The starting design was a 72-residue helical minibinder, modelled against an arsenate reductase family protein from Amygdalobacter indicium. Its third helix lay across several target loops, with the other helices touching the surrounding surface.

Target sequence: MTLYAYRACSTCRRAEKWLQEHQIDYNFVSVKTANLQTSDIVRWQKLSNLPLKRFFNTSGQVYRRLNLKDKLATLTEDEQRQILISDGMLLKRPILVAENFVLVGFQEAEWAAKLDKLA

Starting binder: GVKFNDMDDAFAYLKELFKHNKKIRKIIIKNFDITEKELDILLDDIVDDVLQDYQDEDEFEISEDDVIKAIQ

Folding the sequences together gives this model.
Amino acid sequence: MTLYAYRACSTCRRAEKWLQEHQIDYNFVSVKTANLQTSDIVRWQKLSNLPLKRFFNTSGQVYRRLNLKDKLATLTEDEQRQILISDGMLLKRPILVAENFVLVGFQEAEWAAKLDKLA
Amino acid sequence: GVKFNDMDDAFAYLKELFKHNKKIRKIIIKNFDITEKELDILLDDIVDDVLQDYQDEDEFEISEDDVIKAIQ
């Protein structure tokens, strides 16, 4: 499993602590250096069953500076994915990517439901 | 707590809080395992990540206790 995260992210650290306490192995990848493709986002949408908007860090400085709240609705999903991968600070974090599921953001109950059978 | 309806105002508030509040700075340094210098370099990024919890709210309130919970 791969955890897409950022060092200065308190929510990411809570997720890492939870994984470590449950003895779940993972690879850490920084959202700033992840080198994602739009096909990765398409795959993650399918495995999470979440809409594309849930993958954006909408409170972040980059999102606000680019005025994406108003712009995204005028764009195709493929165009939105291209914007999302253009700057790792646009990505909601943490994101946990497994073979058959993806979790976006850390919610302990959701993570427990998907992961406790692995511990 | 302090009420906000604008993320830029909330960002500015938290930035000043993390610059000047000794209690909060000590908690970040300890829990993130970073130095004072690293905190000053990462400050904007840390503020952005705390604000993720409020991204779906048109209006929200942030107390000092809310901040402490977020950085622990």

The binder met a largely basic site with acidic side chains. Its Asp8, Glu38, Asp45 and Asp49 formed salt bridges with the target's Arg64, Arg7, Lys32 and Arg93, respectively, while its Phe32, Leu42 and Ile46 gathered around target Ala8. Every structure and every effect on binding described here was computed, and none was measured.

## Design 1: D49Y

Binder Asp49, which paired with target Arg93 and hydrogen-bonded to the backbone of target Cys9, became tyrosine. The mutation was predicted to be strongly deleterious, and no reliable pose emerged. A bulky, neutral ring probably could not stand in for a compact carboxylate that served both partners.

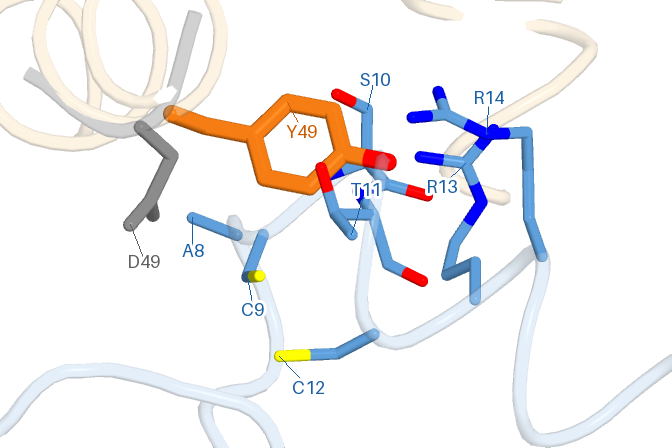
D49Y laid onto the earlier pose near target Cys9, Ser10 and Thr11, with the old side chain gray, the new one orange and target residues blue. Each close-up shows one of several predicted models, with close polar atoms joined by dashes; only those that persist from model to model count as bonds in the text.

## Design 2: Q55E

Glutamate replaced Gln55, a binder loop residue that touched target Ser59 and hydrogen-bonded to target Lys92. The predicted effect was neutral. Glu55 stayed against Ser59, formed a salt bridge with Lys92 and added a hydrogen bond to target Thr58. The cost of drawing a charge out of water may have offset those gains.

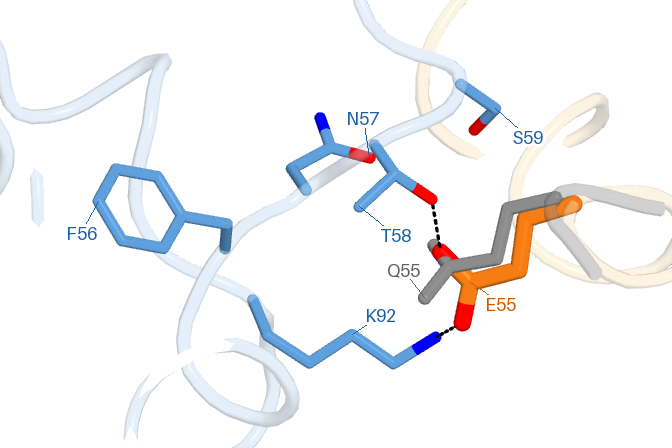
Q55E beside target Thr58, Ser59 and Lys92.

## Design 3: D45W

Binder Asp45 hydrogen-bonded to Tyr6, touched Met89 and paired with Lys32 on the target. Changing it to tryptophan was predicted to be neutral, so the starting design remained the current lead. The ring spread over target Tyr6, Val31, Lys32, Gly88, Met89 and Arg93, but binder Leu42, Gln52 and Ala70 lost contacts, perhaps cancelling the benefit.

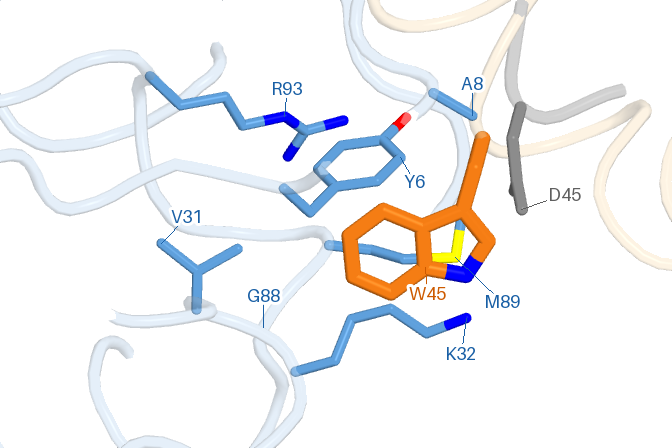
D45W among target Tyr6, Val31, Lys32, Gly88, Met89 and Arg93.

## Design 4: D48Y

Tyrosine took the place of binder Asp48, which lay against target Gly60 and Gln61 and hydrogen-bonded to the latter's backbone. This was predicted to be deleterious, leaving the binder's placement uncertain. Such a close approach to the target's main chain likely suited a short hydrogen-bond acceptor.

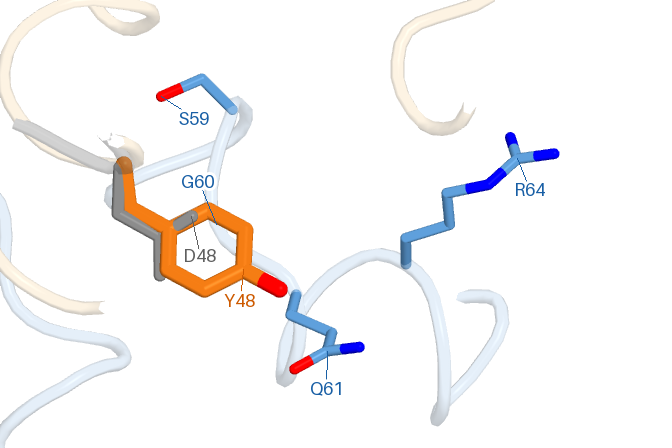
D48Y next to target Gly60 and Gln61.

## Design 5: D44N/E57L

Two peripheral binder residues changed: Asp44, which grazed target Gln61, and Glu57, which had no lasting target partner. Together the mutations were predicted to be neutral. Asn44 still only brushed Gln61, and Leu57 stayed unengaged. The salt bridge from binder Glu38 to target Arg7 disappeared, suggesting that it contributed little.

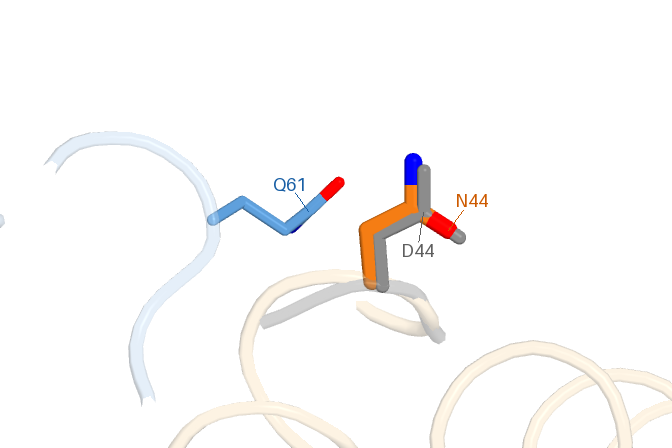
D44N near target Gln61.

## Design 6: D8Q/F11Q

In the binder's first helix, Asp8 paired with target Arg64 and Phe11 rested on target Gln61. Turning both into glutamine was predicted to be deleterious. The model gave no dependable pose. Losing the charge beside Arg64 was a plausible cause, although the two mutations could not be judged separately.

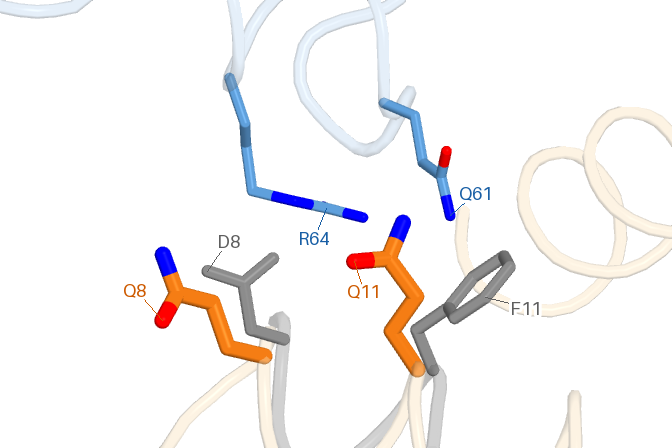
D8Q/F11Q with target Gln61 and Arg64.

## Design 7: I34A/D49I/L51V/Q55S

This design altered binder Ile34, which skimmed target Arg7; Asp49, the partner of target Cys9 and Arg93; and Leu51 and Gln55, which both met target Ser59. The set was predicted to be deleterious, and its contacts could not be assigned. Removing Asp49 was a reasonable suspect given D49Y, but any of the four could have contributed.

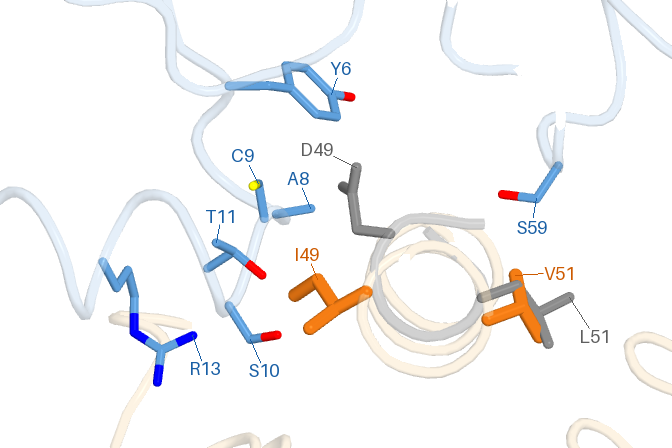
D49I/L51V laid onto the earlier pose near target Cys9 and Ser59.

## Design 8: D8W

Binder Asp8, the salt-bridge partner of target Arg64, was changed on its own to tryptophan. The result was predicted to be deleterious, with no trustworthy arrangement of the complex. Aromatic rings can stack against arginine, but here a small acid appeared to be the better match.

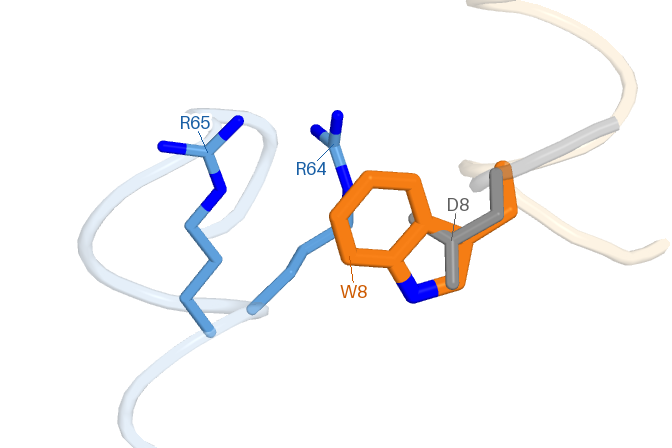
D8W beside target Arg64 and Arg65.

## Design 9: I46R/D53M

Binder Ile46 sat against target Ala8, while binder Asp53 only just reached target Thr11 and Arg14. Replacing them with arginine and methionine was predicted to be deleterious. No clear pose resulted. Both mutations made the binder less negative near a basic surface, and arginine may also have disturbed a small nonpolar contact.

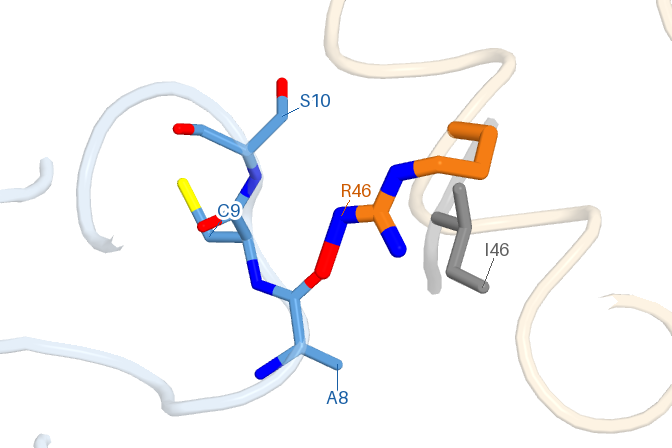
I46R near target Ala8, Cys9 and Ser10.

## Design 10: L51K

Lysine replaced binder Leu51, whose backbone hydrogen-bonded to target Ser59. The mutation was predicted to be deleterious, and the binder could not be placed with confidence. The original contact did not explain this, since lysine has the same backbone. Repulsion from nearby target Arg64 was one possibility.

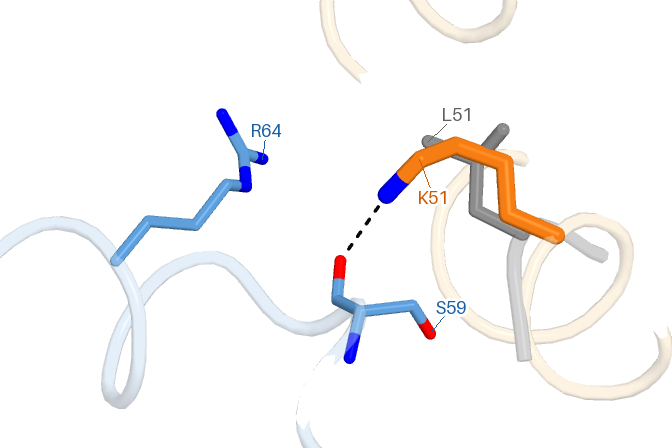
L51K with target Ser59 and Arg64.

## Design 11: F32L

Phe32, in the binder's second helix, leaned on target Ala8, Ser10 and Arg13. Trimming it to leucine was predicted to be beneficial, and this design became the current lead. Leu32 kept only the Ala8 contact. Binder Leu42 now reached target Arg7, while binder Ala70 lost its backbone hydrogen bond to Ser10. The smaller side chain may have let the helices settle more comfortably, though the contacts offered no clear explanation.

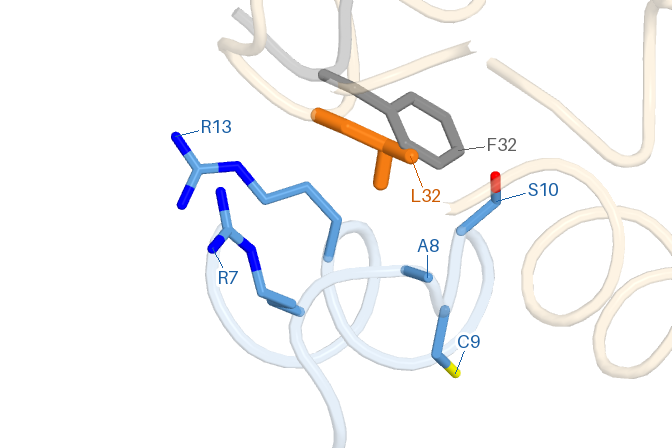
F32L beside target Ala8, Ser10 and Arg13.

## Design 12: F11D

With Leu32 in place, binder Phe11, which rested on target Gln61, became aspartate. This was predicted to be deleterious. Asp11 formed a salt bridge with target Arg64, and some contacts appeared elsewhere, but binder Leu42 and Ile46 both left target Ala8, and Leu42 also left target Arg7. In this setting, the new charge pair apparently did not repay the lost packing.

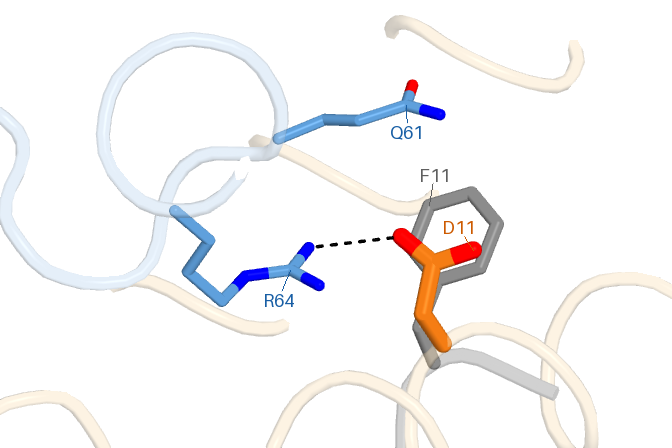
F11D near target Gln61 and Arg64.

## Design 13: F11D/D45W

Two earlier mutations were combined on the current lead, replacing binder Phe11, beside target Gln61, and binder Asp45, beside target Tyr6, Lys32 and Met89. The pair was predicted to be beneficial, and both were carried forward.

Asp11 paired with target Arg64. Trp45 covered the target patch of Tyr6, Val31, Lys32, Gly88, Met89 and Arg93 and made a backbone hydrogen bond with Tyr6. New hydrogen bonds linked binder Lys15 and Asp44 to target Gln61, and binder Asp49 to Tyr6, while binder Glu38 and Leu42 lost contacts. Neither mutation had helped alone, although D45W had been tried before F32L. Together they may have favored a slightly different seating of the binder.

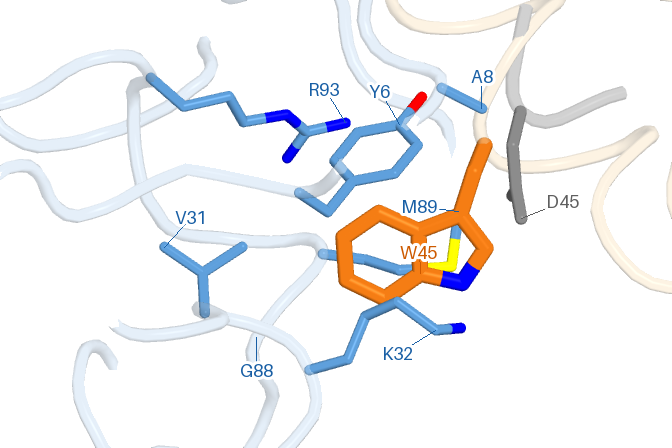
D45W, from the double mutation, against target Tyr6, Val31, Lys32 and Met89.

## Design 14: A70F

Ala70, in the binder's fourth helix, made backbone hydrogen bonds to target Ser10 and Arg14. Phenylalanine here was predicted to be beneficial and joined the current lead. Phe70 kept the bond to Arg14 and packed against Ser10 in place of bonding to it, probably covering surface that alanine could not reach.

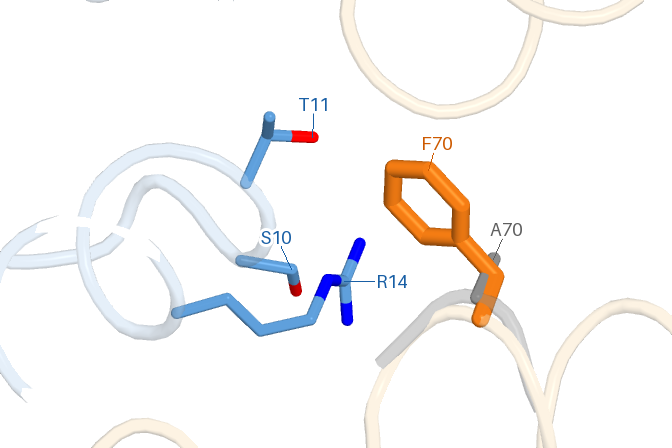
A70F beside target Ser10, Thr11 and Arg14.

## Design 15: M7W

Binder Met7, lying against target Ser59 and Arg64, was enlarged to tryptophan. The change was predicted to be deleterious. Trp7 touched the same residues, but binder Asp11 no longer packed against Arg64, while binder Asp48 gained contact with target Met89. The rigid ring may have crowded Arg64 where flexible methionine had accommodated it.

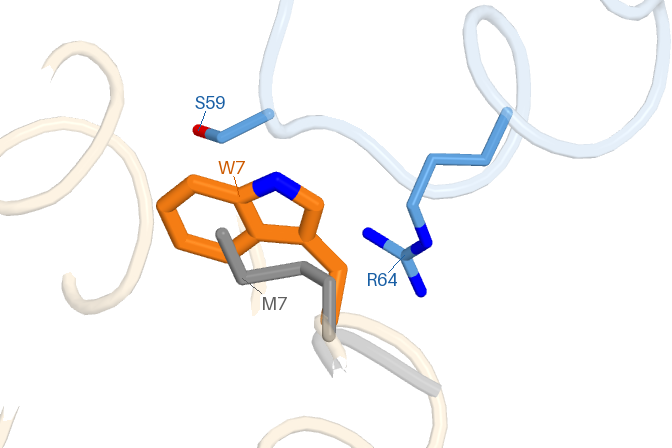
M7W against target Ser59 and Arg64.

## Design 16: L42M/D48E

Two conservative mutations altered binder Leu42, by now only grazing target Ala8 and Lys32, and binder Asp48, which touched target Gly60 and hydrogen-bonded to both the backbone and side chain of target Gln61. They were predicted to be strongly deleterious, with no credible pose. Glutamate's extra carbon may have pushed the carboxylate out of position, in keeping with D48Y, but a role for Met42 could not be excluded.

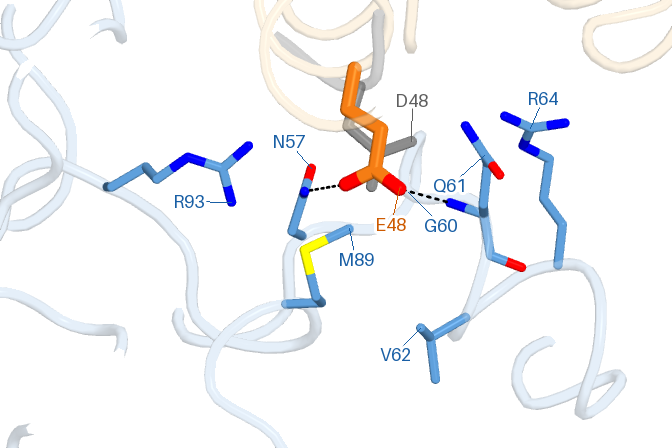
D48E among target Asn57, Gly60, Gln61 and Arg93.

## Design 17: Q55H

In the current lead, binder Gln55 hydrogen-bonded to target Thr58. Histidine in its place was predicted to be neutral and was not kept. His55 made only glancing contact with target Thr58 and Ser59, while binder Gln52 gained contact with target Asn57. As with Q55E, this loop position seemed tolerant of different polar side chains.

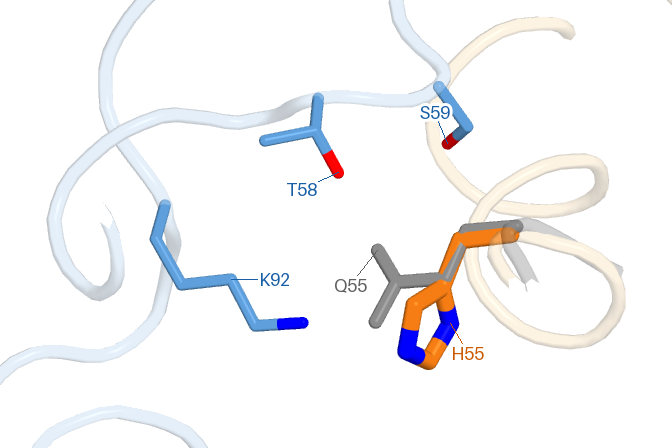
Q55H near target Thr58, Ser59 and Lys92.

## Design 18: W45D

Binder Trp45, spread across the target patch around Tyr6, Val31 and Met89, was returned to aspartate. The reversal was predicted to be strongly deleterious. Asp45 regained the salt bridge to target Lys32 but did not reach target Val31, Gly88 or Arg93, and binder Asp49 lost its hold on Tyr6. New contacts from binder Asp48 did not compensate. The ring's broad packing, of no net value in the starting design, had apparently become central in this one.

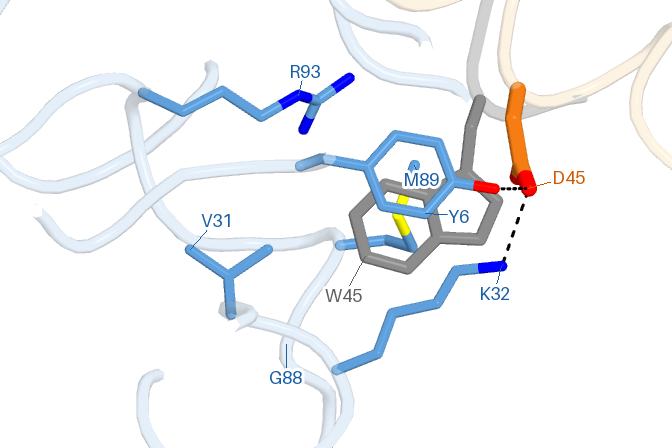
W45D among target Tyr6, Val31, Lys32, Gly88, Met89 and Arg93.

## Design 19: D33E/I41K/D53Q/D58E

Of these four binder residues, Asp33 lightly touched target Arg13, while Ile41, Asp53 and Asp58 had no persistent target contact. The combination was predicted to be beneficial and became the current lead. Glu33 formed a salt bridge with Arg13, and the other three remained unengaged. Binder Asp44 also gained contact with target Met89, while binder Leu51 lost its hydrogen bond to target Ser59. Glutamate's longer reach was a plausible reason for the gain, but no design tested it alone.

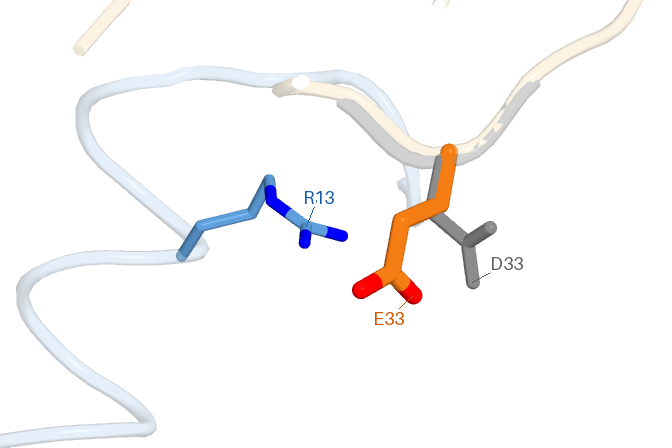
D33E beside target Arg13.

## What the predictions favor

Design 19 was the best overall, carrying F11D/F32L/D33E/I41K/D45W/D53Q/D58E/A70F. Its predicted binding was far better than that of the starting design, and its interface was modelled with confidence.

Final binder: GVKFNDMDDADAYLKELFKHNKKIRKIIIKNLEITEKELDKLLDWIVDDVLQQYQDEEEFEISEDDVIKFIQ

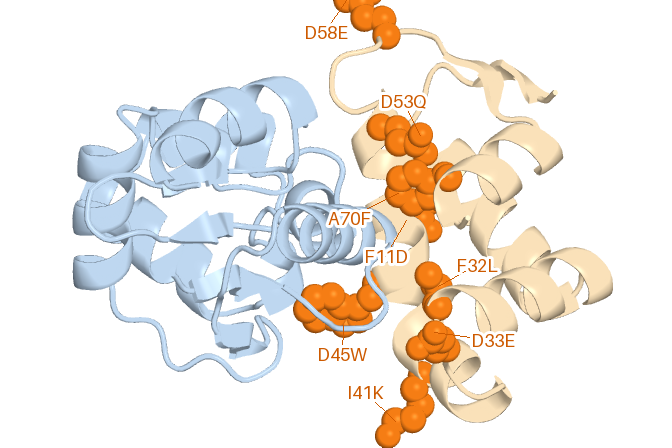
The whole final complex, with the target pale blue, the binder pale orange and side chains that differ from the start shown as orange spheres.

Against this target, the predictions favor a third helix that combines a large aromatic with short acids. Binder Trp45 covers the target patch around Tyr6, Val31 and Met89, binder Asp48 fits against target Gly60 and Gln61, and binder Asp49 engages target Tyr6, Cys9 and Arg93. Trp45 and Asp11 are best treated as a pair, since each appeared in an improved design only with the other.

Around that core, the favored binder offers Asp8, Asp11 and a flexible Met7 to target Arg64, leucine at position 32 to target Ala8, and phenylalanine at position 70 to target Ser10. Glutamate at position 33 may help by reaching target Arg13, while binder position 55 accepts several polar residues.

The predictions argue against tyrosine at binder positions 48 or 49, tryptophan at 7 or 8, lysine at 51, and returning Trp45 to aspartate once Asp11 is present. Glutamate at 48 and arginine at 46 are also suspect, though each was tried only alongside another mutation. An added salt bridge is no guarantee of better predicted binding, especially when it comes at the expense of packing.